# Minibinder design against a Streptomyces rimosus alpha/beta fold hydrolase

Target, an alpha/beta fold hydrolase from Streptomyces rimosus: MTAAHDIEDIRVVAPDGVEIAVRDHGGNGPALLLLHGAGRNLVDWELVGPLLAEGHRVVAMDLRGHGKSGGGDEPWTFEGAVADVGAVLEELGIAGAVVVGHSLGGMVAACCLEGLDGTLGAVNLDGHGMGRAEQYVGLDRGYVERRLGEVW

Starting binder: SFKEKVKKKSPKMHKSLLDMAKDGNKRAKFKNPKYGVDAWVVLKDPAAANSAQAVIMAWPYLKKLAAGDDDDFDDLDDFDFDFDDDFDDDFDDD

Backbone model:
Amino acid sequence: MTAAHDIEDIRVVAPDGVEIAVRDHGGNGPALLLLHGAGRNLVDWELVGPLLAEGHRVVAMDLRGHGKSGGGDEPWTFEGAVADVGAVLEELGIAGAVVVGHSLGGMVAACCLEGLDGTLGAVNLDGHGMGRAEQYVGLDRGYVERRLGEVW
Amino acid sequence: SFKEKVKKKSPKMHKSLLDMAKDGNKRAKFKNPKYGVDAWVVLKDPAAANSAQAVIMAWPYLKKLAAGDDDDFDDLDDFDFDFDDDFDDDFDDD
């Protein structure tokens, strides 16, 4: 199969009009939504995503302001990122998922537990315990500390 | 192979994930001391336990390969488990 164009070029429009780039790795089984860290993009999952897809439905996305996703004019917030995850899952018809994130993406995953129905769990990889203040520029640090019980 | 190592299971980790998921809001931390890999997990649904384990077991390979370190991967079996439920208290501000 040489026509992988549709899988690699999915765009989802968030409620505020920002376009979110999505890579659908396919697969059958429980859904995993993969979120990269600050300054990164969905390519970070290219090695592991297809392997996980052997037993899961696997989708990766670029957080707003990263990779091929739009950024909008507003400051980045966790609430906005959670809404983006929701828009992606809804567009793909995924009713429930484990949200998996690296660093910043792990903090978004944790926020989905409270802010997004259908979040079956959150896996935070090398998140808050490895965070540095510069990783959170433009983020609501007080919100993160209150919601996650973490000190940055 | 890489596939086999990603699919490797830890009975201790899996049982901890299942036990945690029964409570719905508890948080577990899984560490690999050799590579400094930390994973924090909260599960709302016990059916997600296998999914979480698969991700946790796969993650150090990405970090290790990205750093250019091709040493032995056997240390992935050395994940430790800490149970920490302080997270629930910090968010109880209704």

All structures and effects here come from comparing predicted interfaces, and none is measured.

## Step 1: F2V, A52W

In the binder's first helix, Phe2 rests on target Leu51, while Ala52 in its third helix grazes target Val123. Computed binding goes down sharply, and the starting design remains the incumbent. The complex cannot be modelled with confidence, so the new contacts are unknown. Tryptophan may be too large for alanine's space, though shrinking Phe2 could also contribute.

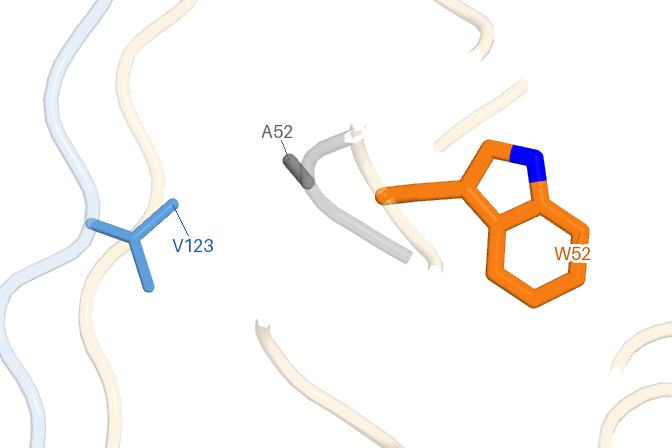
A52W beside target Val123, with the old side chain gray, the new one orange and target residues blue. Only one of the repeated predictions is pictured each time, with dashes for its possible hydrogen bonds; the discussion ignores those that don't recur across predictions.

## Step 2: V42L, A48L, F87E, F91E

Val42, in the binder's second strand, touches target Leu113 and hydrogen-bonds to Ala122 through the backbone. Ala48, in the third helix, meets target Leu120. In the tail, Phe87 has no lasting partner and Phe91 lies against target Arg147 and Leu148.

Computed binding holds about level, and the incumbent stays. Binder Leu42 preserves valine's contacts, Leu48 adds target Pro30 and Val98, and neither glutamate engages the target. Either the tail contributes little or the added nonpolar contact offsets its loss.

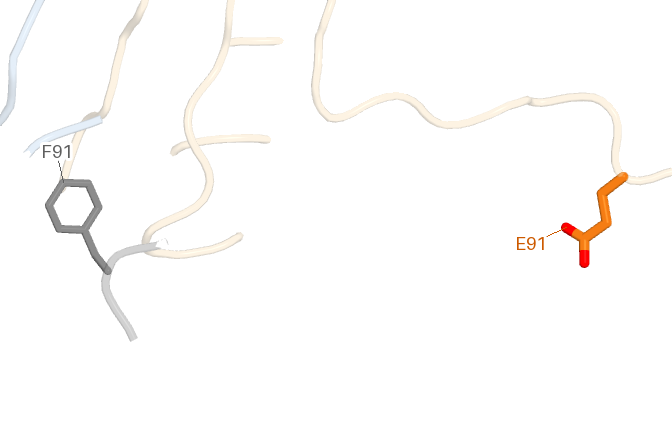
F91E, with the old binder overlaid on the new pose and no target residue near enough to draw.

## Step 3: K3Y, V41M

Binder Lys3 touches target Leu51 and forms a salt bridge with Glu54, while Val41 in the strand sits against target Val123. These edits send computed binding down and are dropped.

Binder Tyr3 lies along target Glu54, Gly55 and His56, and Met41 still reaches Val123. The binder shifts, losing salt bridges to target Glu54 and Asp126. One of the larger side chains may be displacing it.

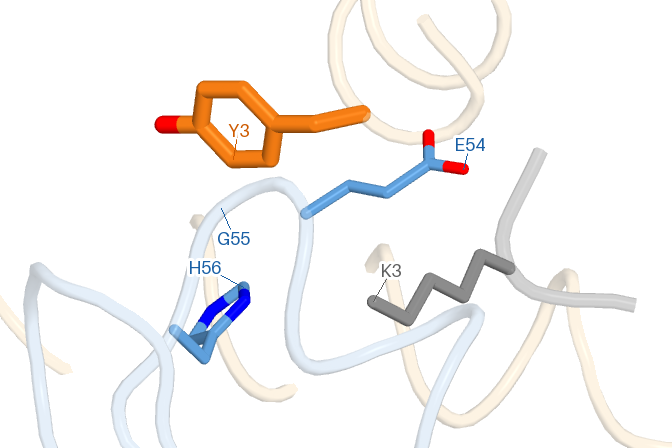
K3Y with target Glu54, Gly55 and His56, the old binder overlaid on the new pose.

## Step 4: L43V, A48D, D90N

The binder's strand residue Leu43 brushes target Leu120 and Gly121, Ala48 touches Leu120, and Asp90 in the tail has no regular contact. Computed binding goes down, so the incumbent stands.

Binder Val43 keeps the light contacts, Asn90 skims target Gln135, and Asp48 sits against target Val98 and Leu120. A short, charged side chain probably suits that nonpolar patch poorly, although the other edits may share the cost.

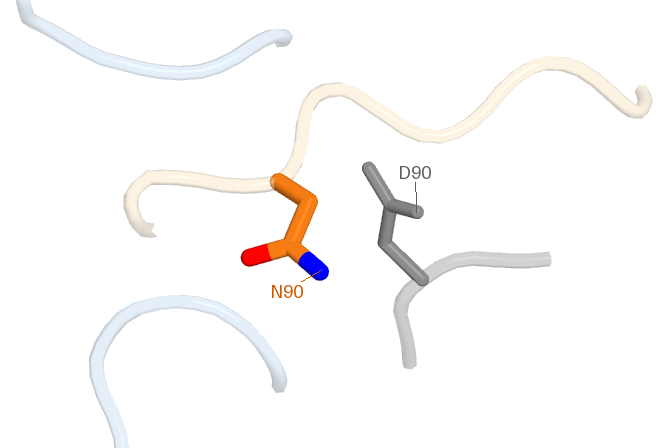
D90N, with the old binder overlaid on the new pose and no target residue within drawing range.

## Step 5: K3L, W40Y

Binder Lys3 contacts target Leu51 and Glu54, and Trp40 in the strand makes a backbone hydrogen bond with target Asn124. There is little change in computed binding, and neither edit is kept.

Binder Tyr40 retains the backbone bond, and Leu3 settles by target Gly55 and His56. The salt bridges to target Glu54 disappear, which suggests they are dispensable.

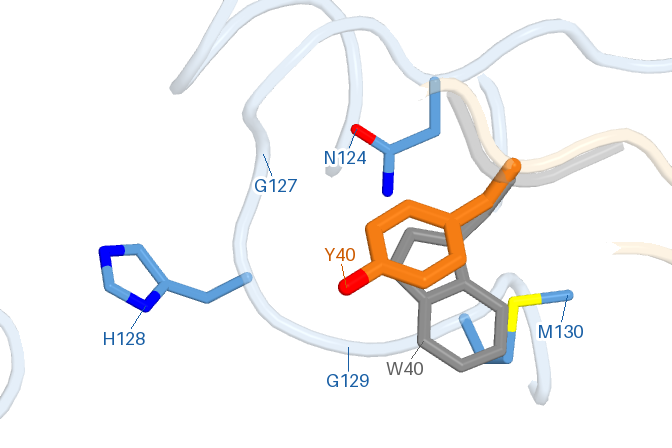
W40Y near target Asn124 and the Gly127 to Met130 loop.

## Step 6: D45Q, A48V, A52F, A58Q

Asp45, in the loop after the binder's strand, touches target Leu120 and bonds to its backbone. In the third helix, Ala48 also meets Leu120, while Ala52 and Ala58 lightly touch target Val123 and Val48, respectively. Computed binding goes far down, leaving the incumbent in place.

Binder Gln45 loses the backbone bond, and the new valine reaches target Val98. Binder Phe52 presses on target Val123, and Gln58 on target Val48, Leu51 and Leu52. The pose moves and binder Val41 leaves Val123. As in step 1, bulk at position 52 is a plausible cause, as is a polar amide among nonpolar residues at 58.

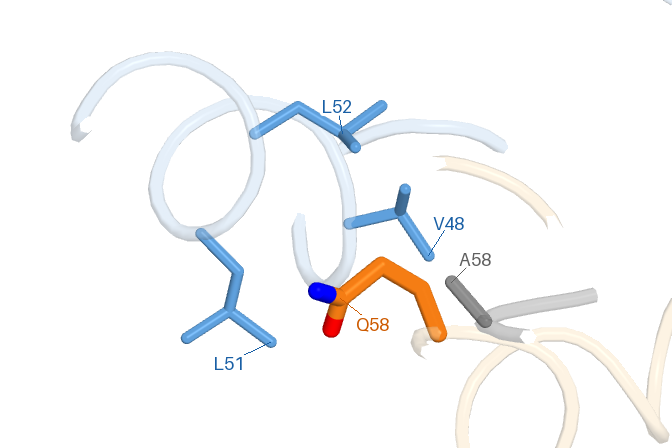
A58Q against target Val48, Leu51 and Leu52.

## Step 7: V42Y, V55L, A58W, W59N

Binder Val42 contacts target Leu113 and Ala122. In the third helix, Val55 nestles against target Leu32, Val100 and Leu125, and Ala58 grazes target Val48. Binder Trp59 lies against target Trp45, His102 and Leu125 and hydrogen-bonds to Asp126.

The result is a steep drop in computed binding, and the edits are discarded. In a shifted pose, binder Tyr42 extends to target Met130 and Gly131, Leu55 trades Leu125 for Leu52 and Val123, and Trp58 finds no stable partner. Binder Asn59 keeps only target Leu125. Losing the broad tryptophan ring likely matters, but is not tested alone.

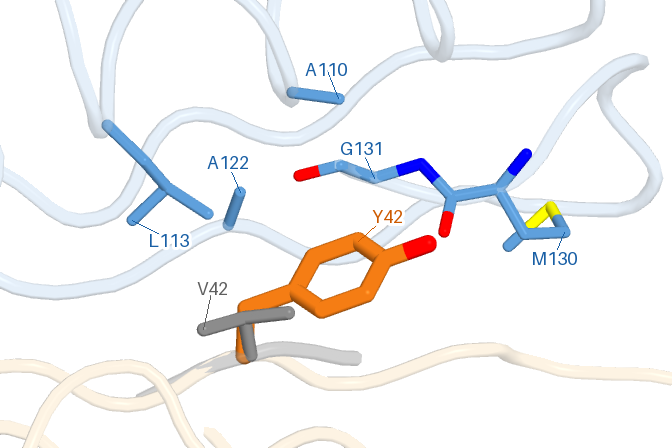
V42Y among target Ala110, Leu113, Ala122, Met130 and Gly131.

## Step 8: V41W, W59R, D90S

Binder Val41 touches target Val123, Trp59 spans target Trp45, His102, Leu125 and Asp126, and Asp90 has no settled partner. Computed binding goes down heavily, and the incumbent is unchanged.

The binder moves, with Trp41 still on target Val123 and Ser90 unengaged. Binder Arg59, like asparagine before it, retains only target Leu125. This site seems to prefer an aromatic ring, though the bulk at 41 may also hurt.

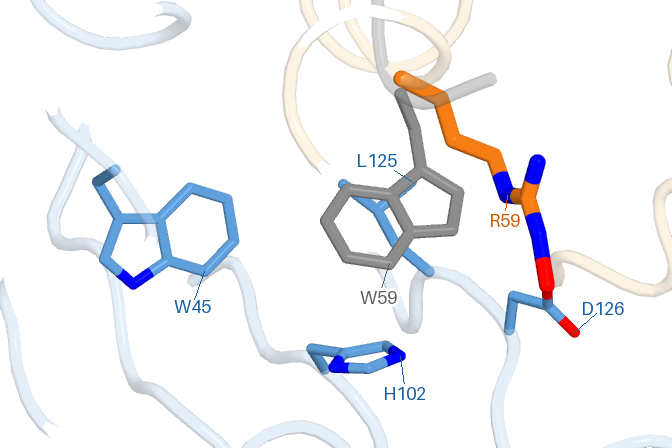
W59R with target Trp45, His102, Leu125 and Asp126.

## Step 9: F2R, A39G, K44A, A52E

Binder Phe2 rests on target Leu51, and Ala39 in the strand skims target Asn124 and Leu125. Loop residue Lys44 touches target Leu113 and bonds to the Leu120 backbone, while Ala52 grazes target Val123.

Computed binding goes down by a wide margin, and nothing carries forward. No reliable arrangement emerges. Putting charges beside nonpolar target residues at binder positions 2 and 52 could be costly, and glycine may loosen the strand.

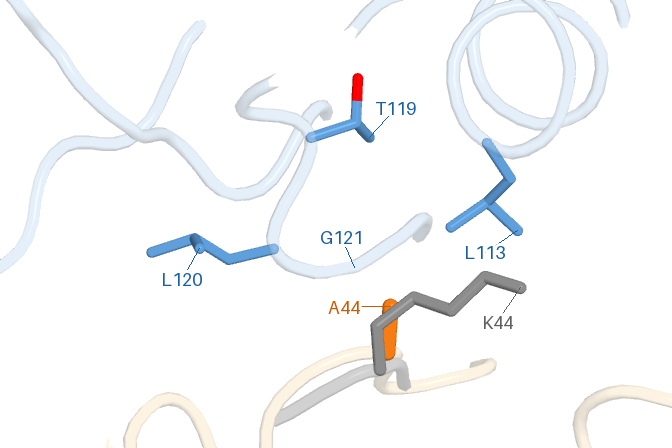
K44A near target Leu113, Thr119, Leu120 and Gly121.

## Step 10: F2Q, K44S

Binder Phe2 covers target Leu51, and Lys44 contacts target Leu113 and Leu120. With both replaced, computed binding goes down, so the incumbent holds.

Binder Gln2 only brushes target Leu51. Binder Ser44 hydrogen-bonds to the backbone of target Thr119 and Leu120 but no longer reaches Leu113. The added bonds apparently cannot repay the lost nonpolar contact.

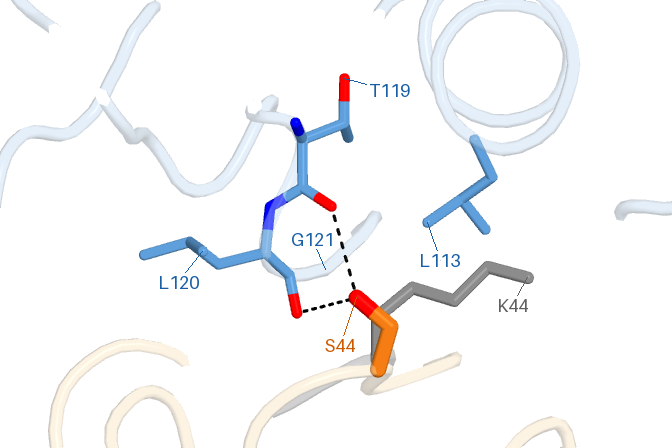
K44S alongside target Leu113, Thr119, Leu120 and Gly121.

## Step 11: A39E, W40N, L43I

All of these lie in the binder's strand. Ala39 skims target Asn124 and Leu125, Trp40 pairs with the Asn124 backbone, and Leu43 brushes Leu120 and Gly121. A large fall in computed binding follows, and the set is rejected.

Binder Asn40 and Ile43 keep the old contacts, but Glu39 presses against target Leu125. The pose shifts, and binder Asp38 loses its backbone pairing with target Asp126. A charge against leucine may be prying open this end of the strand.

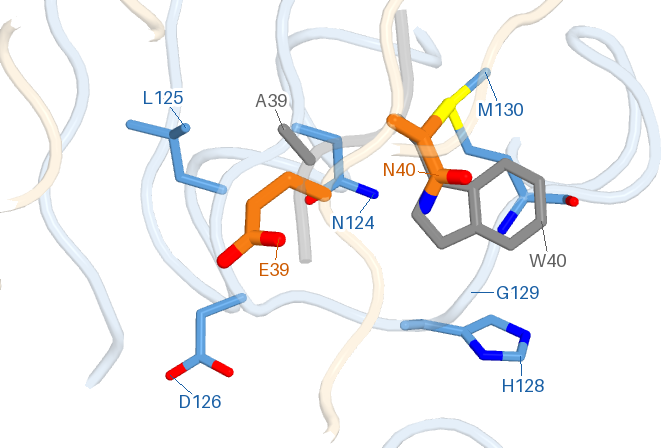
W40N and A39E by target Asn124, Leu125, Asp126, His128, Gly129 and Met130.

## Step 12: K3P, K7R, D38T, W40K

Binder Lys3 and Lys7 form salt bridges with target Glu54, and Lys3 also touches Leu51. Binder Asp38 and Trp40 pair through the backbone with target Asp126 and Asn124. Computed binding goes up, and this design becomes the incumbent.

Binder Pro3 touches target His56, Arg7 has no lasting contact, and Thr38 preserves the bonds to target Asp126. Binder Lys40 keeps its pairing, lies along target Met130 and hydrogen-bonds to the backbone of Gly127 and Gly129. Lysine's long chain and terminal amine seem suited to this loop, and threonine removes a negative charge near Asp126. Either could explain the gain.

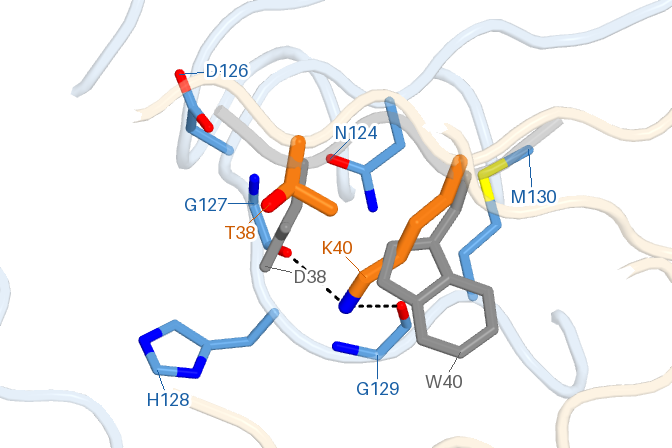
W40K and D38T with target Asn124 and the Asp126 to Met130 loop.

## Step 13: D45S, A48Q, A66K

Binder Asp45 and Ala48 both contact target Leu120, while Ala66 in the third helix has no regular partner. Computed binding goes up from the step 12 design, and these edits join the incumbent.

Binder Ser45 lets go of the target, and Lys44 takes up contact with target Leu120. Binder Gln48 spans target Val98 and Leu120, Lys66 grazes target Leu47, and Lys63 regains a salt bridge to target Asp126. Glutamine may cover the patch without aspartate's charge, but leucine reached it in step 2 without a net gain, so the credit is uncertain.

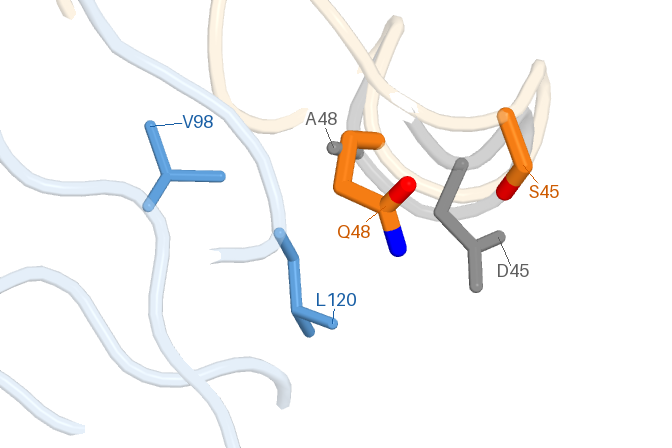
A48Q and D45S near target Val98 and Leu120.

## Step 14: N32L, D70E

Neither Asn32, in the binder's first strand, nor Asp70, in a loop, has a persistent target contact. The pair moves computed binding up and is carried into the incumbent.

Both new side chains also stay off the target. Elsewhere, binder Pro3 meets target Gly55 and Leu65 meets target Leu47, but Lys63 loses its salt bridge and Lys66 nears the like-charged target Arg40. The contacts do not clearly explain the gain.

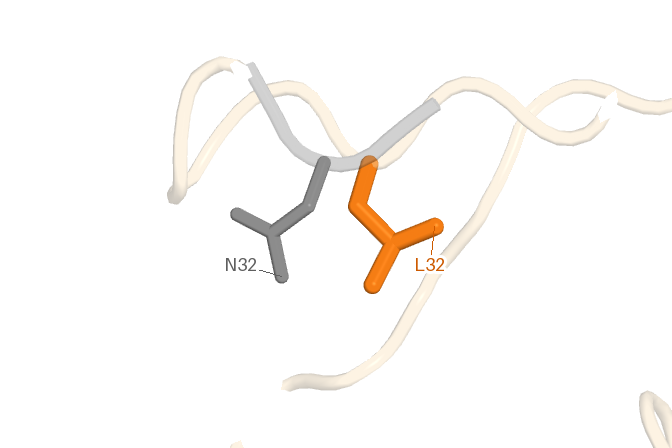
N32L, with no target residue close enough to show.

## Step 15: K40R, L43V

Binder Lys40 bonds to the backbone of target Asn124, Gly127 and Gly129 and lies along Met130. Binder Leu43 brushes target Leu120 and Gly121. Here computed binding goes down, and the incumbent is retained.

Binder Arg40 loses the bond to target Gly129, while Val43 keeps leucine's light contacts. Arginine's broader tip may fit the loop less well. However, L43V also accompanies the decline in step 4, so it could be responsible.

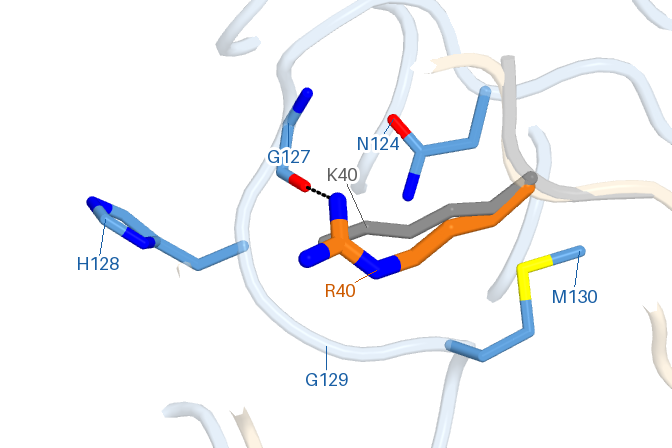
K40R with target Asn124 and the Gly127 to Met130 loop.

## Final design

The best design is the step 14 incumbent, carrying K3P, K7R, N32L, D38T, W40K, D45S, A48Q, A66K and D70E. Its computed binding is far above that of the start, and its interface is predicted with confidence.

Final binder: SFPEKVRKKSPKMHKSLLDMAKDGNKRAKFKLPKYGVTAKVVLKSPAQANSAQAVIMAWPYLKKLKAGDEDDFDDLDDFDFDFDDDFDDDFDDD

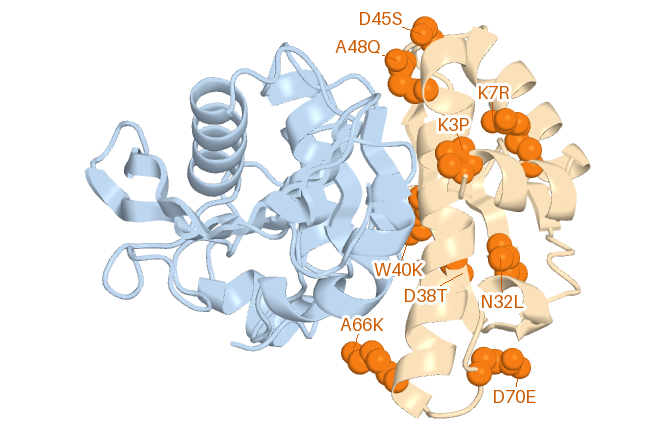
The final complex, with the target pale blue, the binder pale orange and side chains changed from the start as orange spheres.

## What this target wants

The predictions favor a binder strand whose positions 38, 40, 42 and 44 pair with the backbone of target Asp126, Asn124, Ala122 and Leu120. The best design has neutral threonine at 38, lysine at 40 reaching the Gly127 to Met130 loop, compact valines at 41 and 42, and lysine at 44 against Leu120.

They also favor a helix covering the target's nonpolar surface. This calls for small binder residues at 52 and 58, valine at 55, and tryptophan at 59 against target Trp45, His102 and Leu125. Binder Leu62 and Leu65 cover target Leu47, an uncharged residue at 48 meets target Val98 and Leu120, and Phe2 covers target Leu51. The salt bridges to target Glu54 appear optional.

Since every step combines edits, the warnings are inferences. The predictions argue against enlarging binder positions 41, 52 or 58, placing acidic residues at 39, 48 or 52, shortening Leu43 to valine, and giving up the aromatic rings at 2 and 59.